Side-chain preferences of a nanobody against a Mycoplasma single-strand binding protein

The starting design was a nanobody (VHH) seated across several strands and neighboring loops of its target, the single-strand binding family protein of Mycoplasma feriruminatoris. All structures and outcomes here were computed, and none was tested experimentally.

Target: MNSITLIGQIQGNARLIDTSKDKTINFYEFILKVPRENHIKGEQEYDYFVIKHMINVLQEKFNLYDKTTIVVQGTIESHLFDDNIRSAEYDVWVEKIIYLTTRKTTQ

Starting nanobody: EVQLVESGGGLVQPGGSLTLSCAASGSNLRFRYMAWYRQAPGKKRELVAGISYFGSADYMDSVKGRFTISRDNAKNSVYLQMNSLRAEDTAVYYCAAYLYRPGGFSFYWGQGTLVTVSS

Structure prediction before any mutation:
Amino acid sequence: MNSITLIGQIQGNARLIDTSKDKTINFYEFILKVPRENHIKGEQEYDYFVIKHMINVLQEKFNLYDKTTIVVQGTIESHLFDDNIRSAEYDVWVEKIIYLTTRKTTQ
Amino acid sequence: EVQLVESGGGLVQPGGSLTLSCAASGSNLRFRYMAWYRQAPGKKRELVAGISYFGSADYMDSVKGRFTISRDNAKNSVYLQMNSLRAEDTAVYYCAAYLYRPGGFSFYWGQGTLVTVSS
């Protein structure tokens, strides 16, 4: 089983990295800022994760903007440099995003 | 080289059902997305449904509730269950598979299978 859940705030806008030739699929990368559990001394520490997401044109609600709070449900996948498992890097891939903040203006 | 082979097209009456299948051969590559496109004569090819490796599926509005995309990762195969077929669903249906590698996307297309919905 390979499943990861992260709750945090997007830092910077998502960056378009690549697009299919028929423009039906976009590849985005963004940073998710996840607070660590608070320490007694009060300084908030954070983890920063690079999140990868492939978005097709059928997914019209793209809201990966700076300071948006989301739940990322996805997977973590490794890749190795020179077949060395101690040098592994990890990609976090989105399966589902749940938006926890709405961008509603007051009326 | 990767080859995508569609099957299951044919002639069907309005309200009928068909199941399309597509298998990738010649490779054991892990496709991040697989999808079905369709193209009616004289029209642009359009994305009908897509499914991630882990099963998240998206559909164009006109097929929601009627079509179901699924995949079998062990067989590198994708399926489209088409129910409540309508005349406007008549098209050549294409399987597509998308792979991300360092350097960008690789795109693979099948040759297509014809679906005709006619009285």
């Amino acid at each position: 089983m390979n499943s990861i859940t992260l709750i945090g705030q997007i830092q910077g806008n998502a960056r378009l990295i690549d697009t299919s030739k028929d423009k039906t699929i976009n590849f985005y990368e963004f940073i998710l800022k996840v607070p660590r559990e608070n320490h007694i001394k009060g300084e908030q520490e954070y983890d920063y994760f690079v999140i990868k997401h492939m978005i097709n044109v059928l997914q019209e609600k793209f809201n990966l903007y700076d300071k948006t709070t989301i739940v990322v449900q996805g997977t973590i996948e490794s890749h190795l440099f020179d077949d060395n498992i101690r040098s592994a890097e990890y990609d976090v891939w989105v399966e589902k995003i749940i938006y926890l903040t709405t961008r509603k203006t007051t009326q | 080289e990767v080859q995508l082979v569609e099957s299951g097209g044919g002639l069907v009456q309005p309200g009928g059902s068909l199941t399309l299948s597509c298998a990738a051969s010649g490779s054991n590559l892990r496709f991040r997305y697989m999808a079905w496109y369709r193209q009616a004569p004289g029209k642009k090819r359009e994305l009908v449904a897509g499914i991630s490796y882990f099963g998240s599926a998206d559909y164009m509005d006109s097929v929601k509730g009627r079509f179901t995309i699924s995949r079998d990762n062990a067989k590198n195969s994708v399926y489209l269950q088409m129910n409540s077929l309508r005349a406007e669903d008549t098209a050549v249906y294409y399987c597509a598979a998308y792979l991300y590698r360092p350097g960008g996307f690789s795109f693979y297309w099948g040759q297509g299978t014809l679906v005709t919905v006619s009285s």

Numbering is sequential along each chain, not an antibody scheme. The binder's CDR1 formed salt bridges with target Glu77, CDR2 gathered around target Glu95, and the CDR3 aromatics lay against target Ile25, Phe27 and Trp93. Framework residues Tyr37 and Leu47 reached the target's loops. Each step modified the best design so far, called the template.

1. Serine 56 went to threonine, tyrosine 98 to lysine and phenylalanine 105 to threonine. Ser56 had hydrogen-bonded to target Glu95, Tyr98 had rested on target Ile25, and Phe105 on target Asp18, Thr19 and Phe27. Introducing these substitutions greatly decreased predicted affinity. No reliable pose emerged, possibly because two aromatic contacts were removed at once.

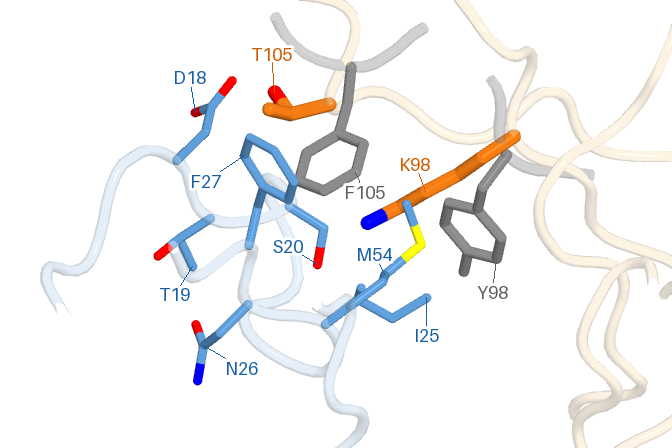
Phenylalanine 105 to threonine and tyrosine 98 to lysine, laid onto the earlier pose near target Asp18, Ile25 and Phe27, with old side chains gray, new ones orange and target residues blue. These views use one predicted model apiece and draw its polar contacts as dashes; the text counts only contacts that most of the models share.

2. Aspartate 58 became asparagine and tyrosine 100 became isoleucine. Asp58 had touched target Leu58 and Gln59, and Tyr100 target Phe27 and Trp93. The variant was predicted to bind far more loosely than the template. It could not be placed with confidence; isoleucine may have been a poor match for the two flat rings, though neither change was tested alone.

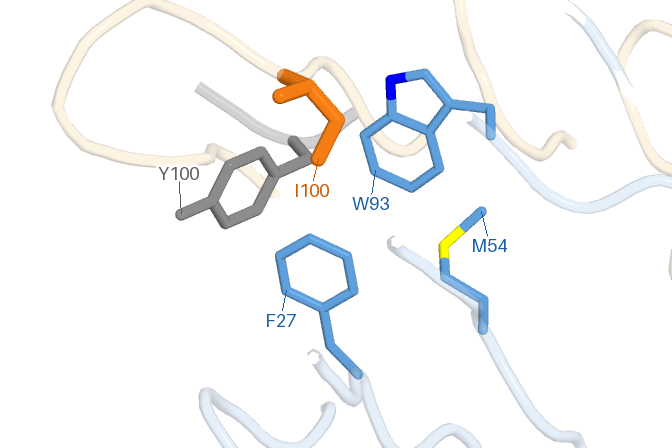
Tyrosine 100 to isoleucine, with target Phe27, Met54 and Trp93.

3. In CDR3, phenylalanine 107, which only grazed target Lys21, went to glutamate. The prediction was favorable, and this became the template. Glu107 lay against that lysine and hydrogen-bonded to its backbone, while Tyr98 gained a hydrogen bond to target Asp22. These polar contacts apparently outweighed placing a negative charge near Asp22.

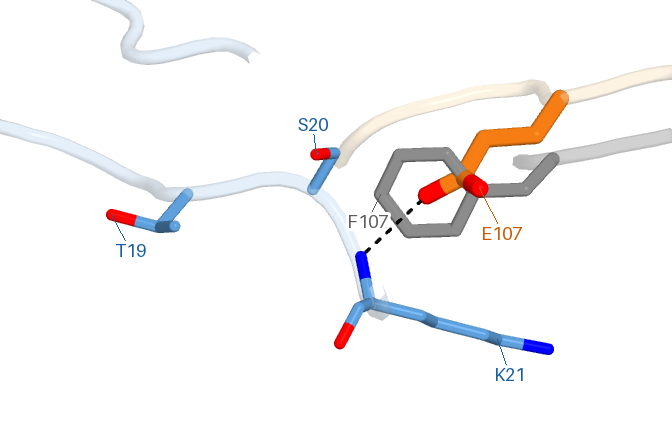
Phenylalanine 107 to glutamate, with target Thr19, Ser20 and Lys21.

4. Tyrosine 98, which touched target Ser20 and Ile25 and hydrogen-bonded to Asp22, went to phenylalanine. Checked in silico, it looked like a wash, and the template stayed. Phe98 kept only the Ile25 contact, suggesting that the ring mattered more than the hydroxyl.

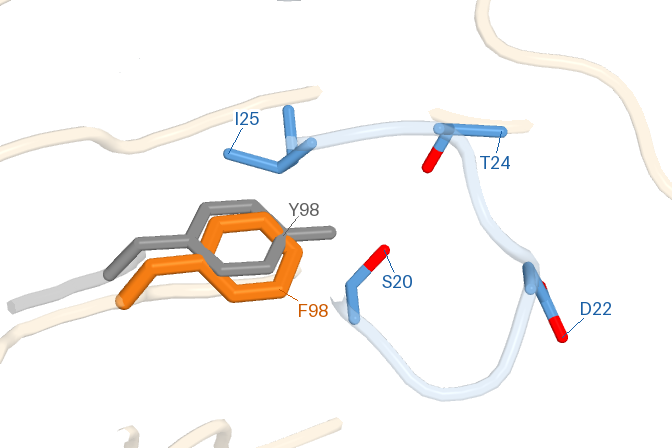
Tyrosine 98 to phenylalanine, with target Ser20, Asp22 and Ile25.

5. Tyrosine 33 became asparagine and tyrosine 53 became serine. Tyr33 had leaned on target Ile25 and Asn56, hydrogen-bonding to the latter, while Tyr53 merely brushed target Glu95. Modelled against the target, the variant showed a large loss in affinity. It had no dependable pose, perhaps because a small polar residue could not cover target Ile25, although losing Tyr53 could also have mattered.

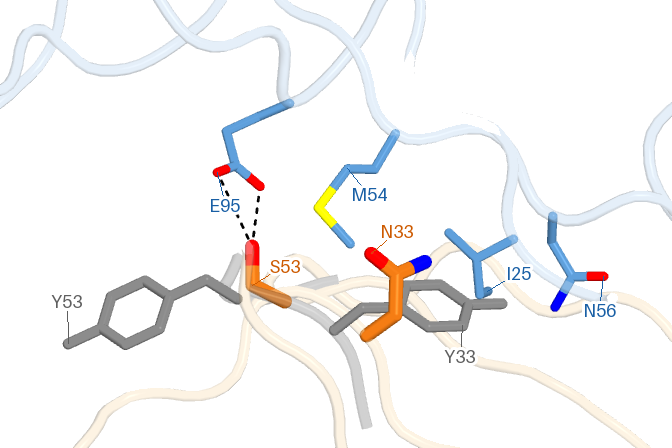
Tyrosine 33 to asparagine and tyrosine 53 to serine, with target Ile25, Asn56 and Glu95.

6. Tyrosine 33, against target Ile25 and Asn56, went to isoleucine, and serine 52, hydrogen-bonded to target Glu95, went to arginine. The binder's predicted hold was tighter, and both were carried forward. Ile33 met target Ile25 and Met54. Arg52 lay along target Glu95 and hydrogen-bonded to target Gln59 and the Met54 backbone. Nonpolar packing and arginine's longer reach could each have helped.

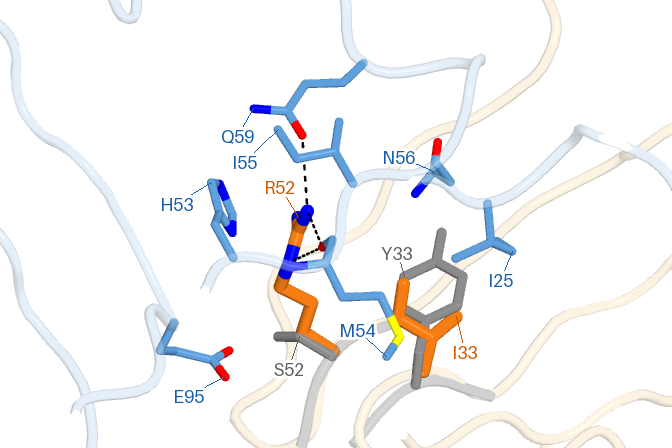
Serine 52 to arginine and tyrosine 33 to isoleucine, with target Ile25, Met54, Gln59 and Glu95.

7. Arginine 52 went to lysine and tyrosine 98 to arginine. Arg52 had spanned target Met54, Gln59 and Glu95, and Tyr98 had touched target Ser20 and Ile25. Introducing the pair sharply decreased computed affinity. No trustworthy pose remained. Lysine offers fewer hydrogen-bond donors than arginine, and a charge beside target Ile25 may also have been costly.

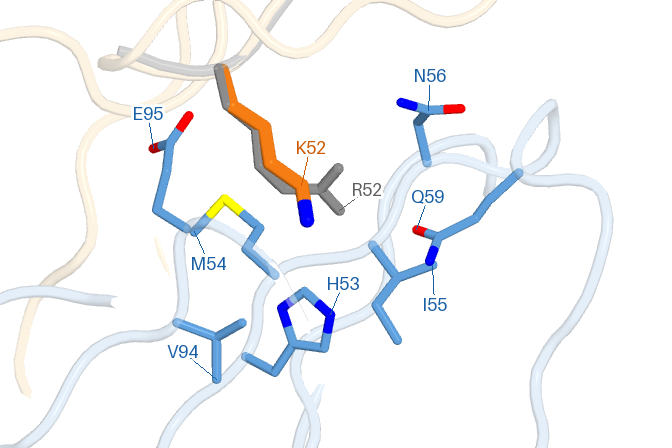
Arginine 52 to lysine, laid onto the earlier pose near target Met54, Gln59 and Glu95.

8. In CDR2, tyrosine 59, in marginal contact with target Leu58, became isoleucine. Predicted binding was on par with the template, which was retained. Ile59 was just as peripheral, so this side chain probably contributed little to the interface.

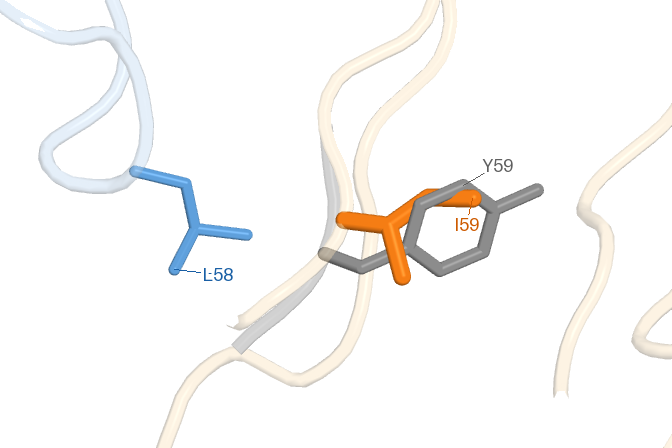
Tyrosine 59 to isoleucine, with target Leu58.

9. Arginine 30 went to asparagine, arginine 32 to phenylalanine and glutamate 107 to arginine. Both original arginines had formed salt bridges with target Glu77, and Glu107 had engaged target Ser20 and Lys21. The prediction was strongly unfavorable. The complex could not be modelled reliably; removing both partners of Glu77 was a plausible cause, as was losing Glu107's hydrogen bond.

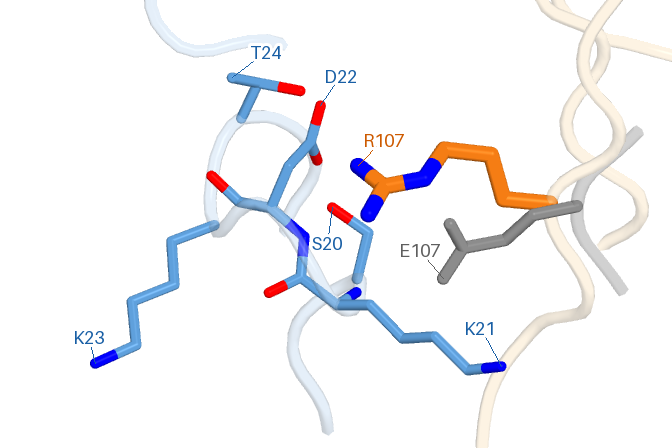
Glutamate 107 to arginine, laid onto the earlier pose near target Ser20, Lys21 and Asp22.

10. Arginine 52 became proline and tyrosine 100 became arginine. Arg52 had hydrogen-bonded to target Met54 and Gln59, while Tyr100 contacted target Asp18 and Phe27. In silico, this looked like a downgrade. Pro52 made no lasting contact. Arg100 reached target Thr75, Glu77 and Trp93, but binder Arg32 lost the latter two, so the new salt bridge seemingly just replaced an existing one.

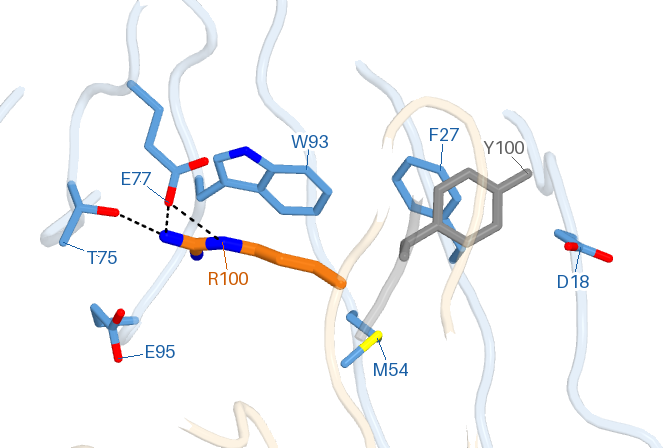
Tyrosine 100 to arginine, with target Phe27, Thr75, Glu77 and Trp93.

11. Phenylalanine 54, resting on target Thr75 and Glu95, went to glycine, and tyrosine 98, on target Ser20 and Ile25, went to phenylalanine. The variant showed a computed gain in affinity and became the template. Gly54 kept a backbone hydrogen bond to Glu95, and Phe98 kept both contacts. Because Phe98 had been neutral on an earlier template, glycine was the likelier contributor, perhaps by relaxing the CDR2 turn. The contacts alone did not explain the gain.

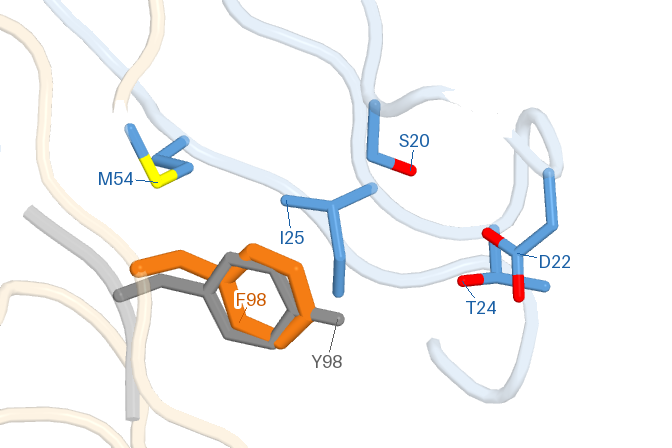
Tyrosine 98 to phenylalanine, with target Ser20, Ile25 and Met54.

12. Serine 56 went to aspartate and phenylalanine 105 to arginine. Ser56 had hydrogen-bonded to target Glu95, and Phe105 had covered a target patch including Asp18, Ile25, Phe27 and Met54. The modelled hold was looser. Asp56 lost steady contact, plausibly repelled by Glu95. Arg105 formed a salt bridge with Asp18 but left Ile25 and Met54, which may have been a poor exchange.

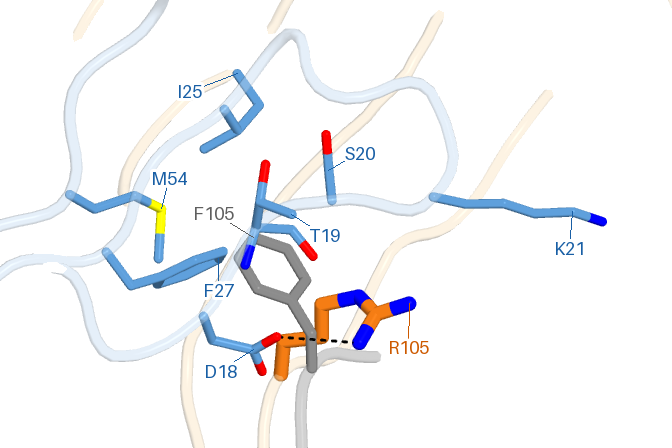
Phenylalanine 105 to arginine, with target Asp18, Ile25, Phe27 and Met54.

13. Arginine 32 became tyrosine and glycine 54 became asparagine. Arg32 had contacted target Met54, Glu77 and Trp93, and the Gly54 backbone had bonded to target Glu95. Introducing these decreased predicted affinity. Tyr32 found no stable partner, Asn54 only skimmed target Glu95 and Lys96, and binder Arg30 lost its salt bridge. The grip on both target glutamates had probably suffered.

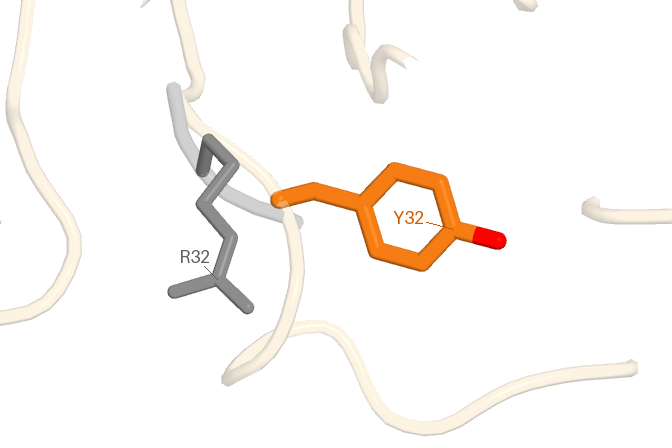
Arginine 32 to tyrosine, with the old binder laid onto the new pose and no target residue near enough to draw.

14. Phenylalanine 98, against target Ser20 and Ile25, went to serine, and leucine 99, lightly touching target Met54, went to methionine. Binding was predicted to be looser than the template's. Ser98 scarcely reached target Ile25 and Met54, while Met99 stayed marginal, making the missing ring the likelier explanation.

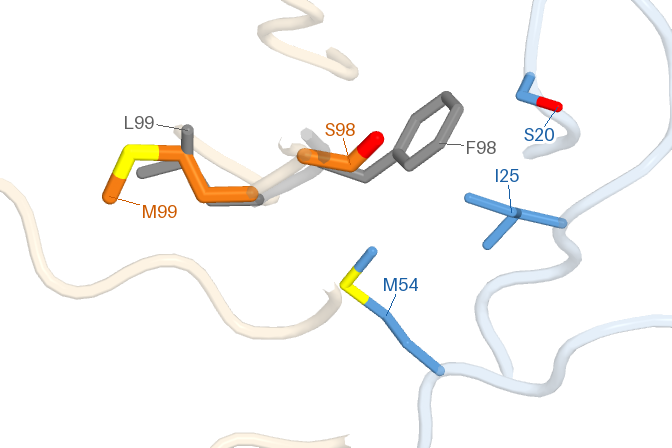
Phenylalanine 98 to serine and leucine 99 to methionine, with target Ser20, Ile25 and Met54.

15. Isoleucine 33 went to phenylalanine, proline 102 to arginine and glycine 104 to arginine. Ile33 had sat on target Ile25 and Met54, Pro102 had no consistent partner, and Gly104 grazed target Asp18. The prediction was favorable, and all three entered the template. Phe33 contacted target Ile25 and Asn56, and binder Arg32 gained a hydrogen bond to target Thr75. Neither new arginine held a contact. The larger ring may have helped, but so might altered CDR3 shape or charge.

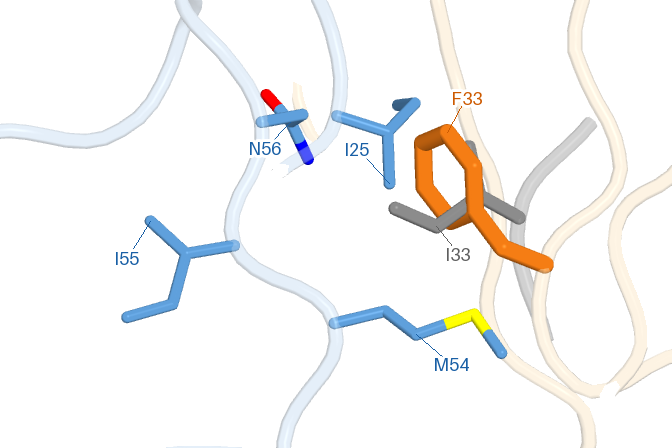
Isoleucine 33 to phenylalanine, with target Ile25, Met54 and Asn56.

16. Serine 56, hydrogen-bonded to target Glu95, became tryptophan, and phenylalanine 98, on target Ile25, became leucine. Checked in silico, the pair looked like a downgrade. Trp56 lay against target Glu95 and Lys96, keeping the backbone bond but losing those of the serine hydroxyl. Leu98 touched target Ile25 and Met54. The added packing apparently did not compensate for the lost hydroxyl, the lost ring, or both.

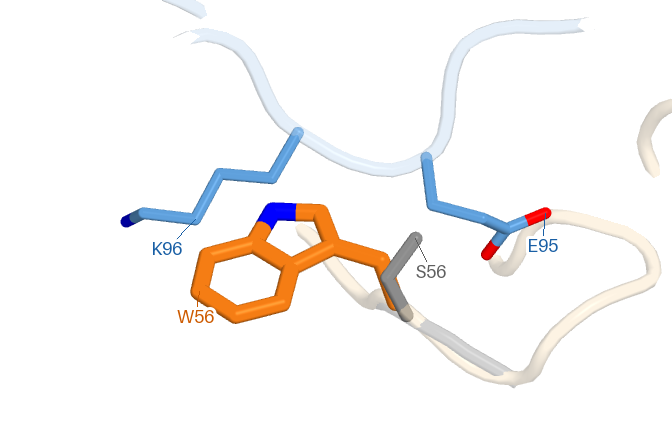
Serine 56 to tryptophan, with target Glu95 and Lys96.

The best design came from step 15 and was predicted to bind far better than the start. It differed by Phe33, Arg52, Gly54, Phe98, Arg102, Arg104 and Glu107, and its interface was modelled with confidence.

Best design: EVQLVESGGGLVQPGGSLTLSCAASGSNLRFRFMAWYRQAPGKKRELVAGIRYGGSADYMDSVKGRFTISRDNAKNSVYLQMNSLRAEDTAVYYCAAFLYRRGRFSEYWGQGTLVTVSS

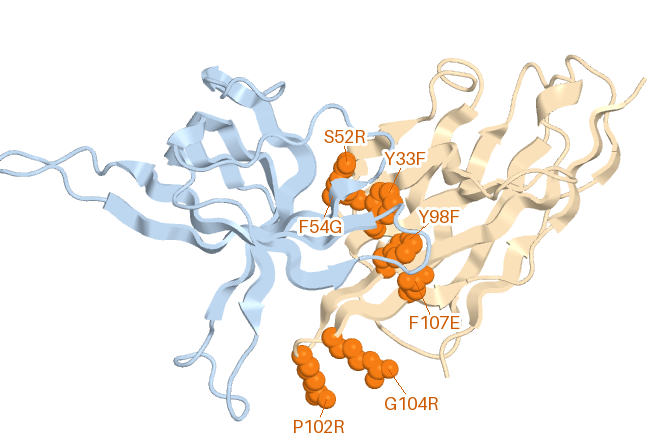
The whole final complex, with the target pale blue, the binder pale orange and side chains that differ from the start as orange spheres.

The predictions favored a nonpolar center with polar anchors around it. Binder aromatics at 33, 98, 100 and 105 covered target Ile25, Phe27, Met54 and Trp93, with isoleucine also workable at 33. Binder Arg30 and Arg32 paired with target Glu77. Target Glu95 was best served by Arg52 and a compact Gly54, Gly55 and Ser56 turn offering backbone and hydroxyl hydrogen bonds. Glu107, the only substitution to improve the prediction on its own, engaged the backbone of target Lys21.

The predictions disfavored variants that replaced the central aromatics with small polar or charged residues, removed the anchoring arginines, or put an acidic or bulky side chain at 56. Those changes all came in combinations, so the cost of each one remained uncertain.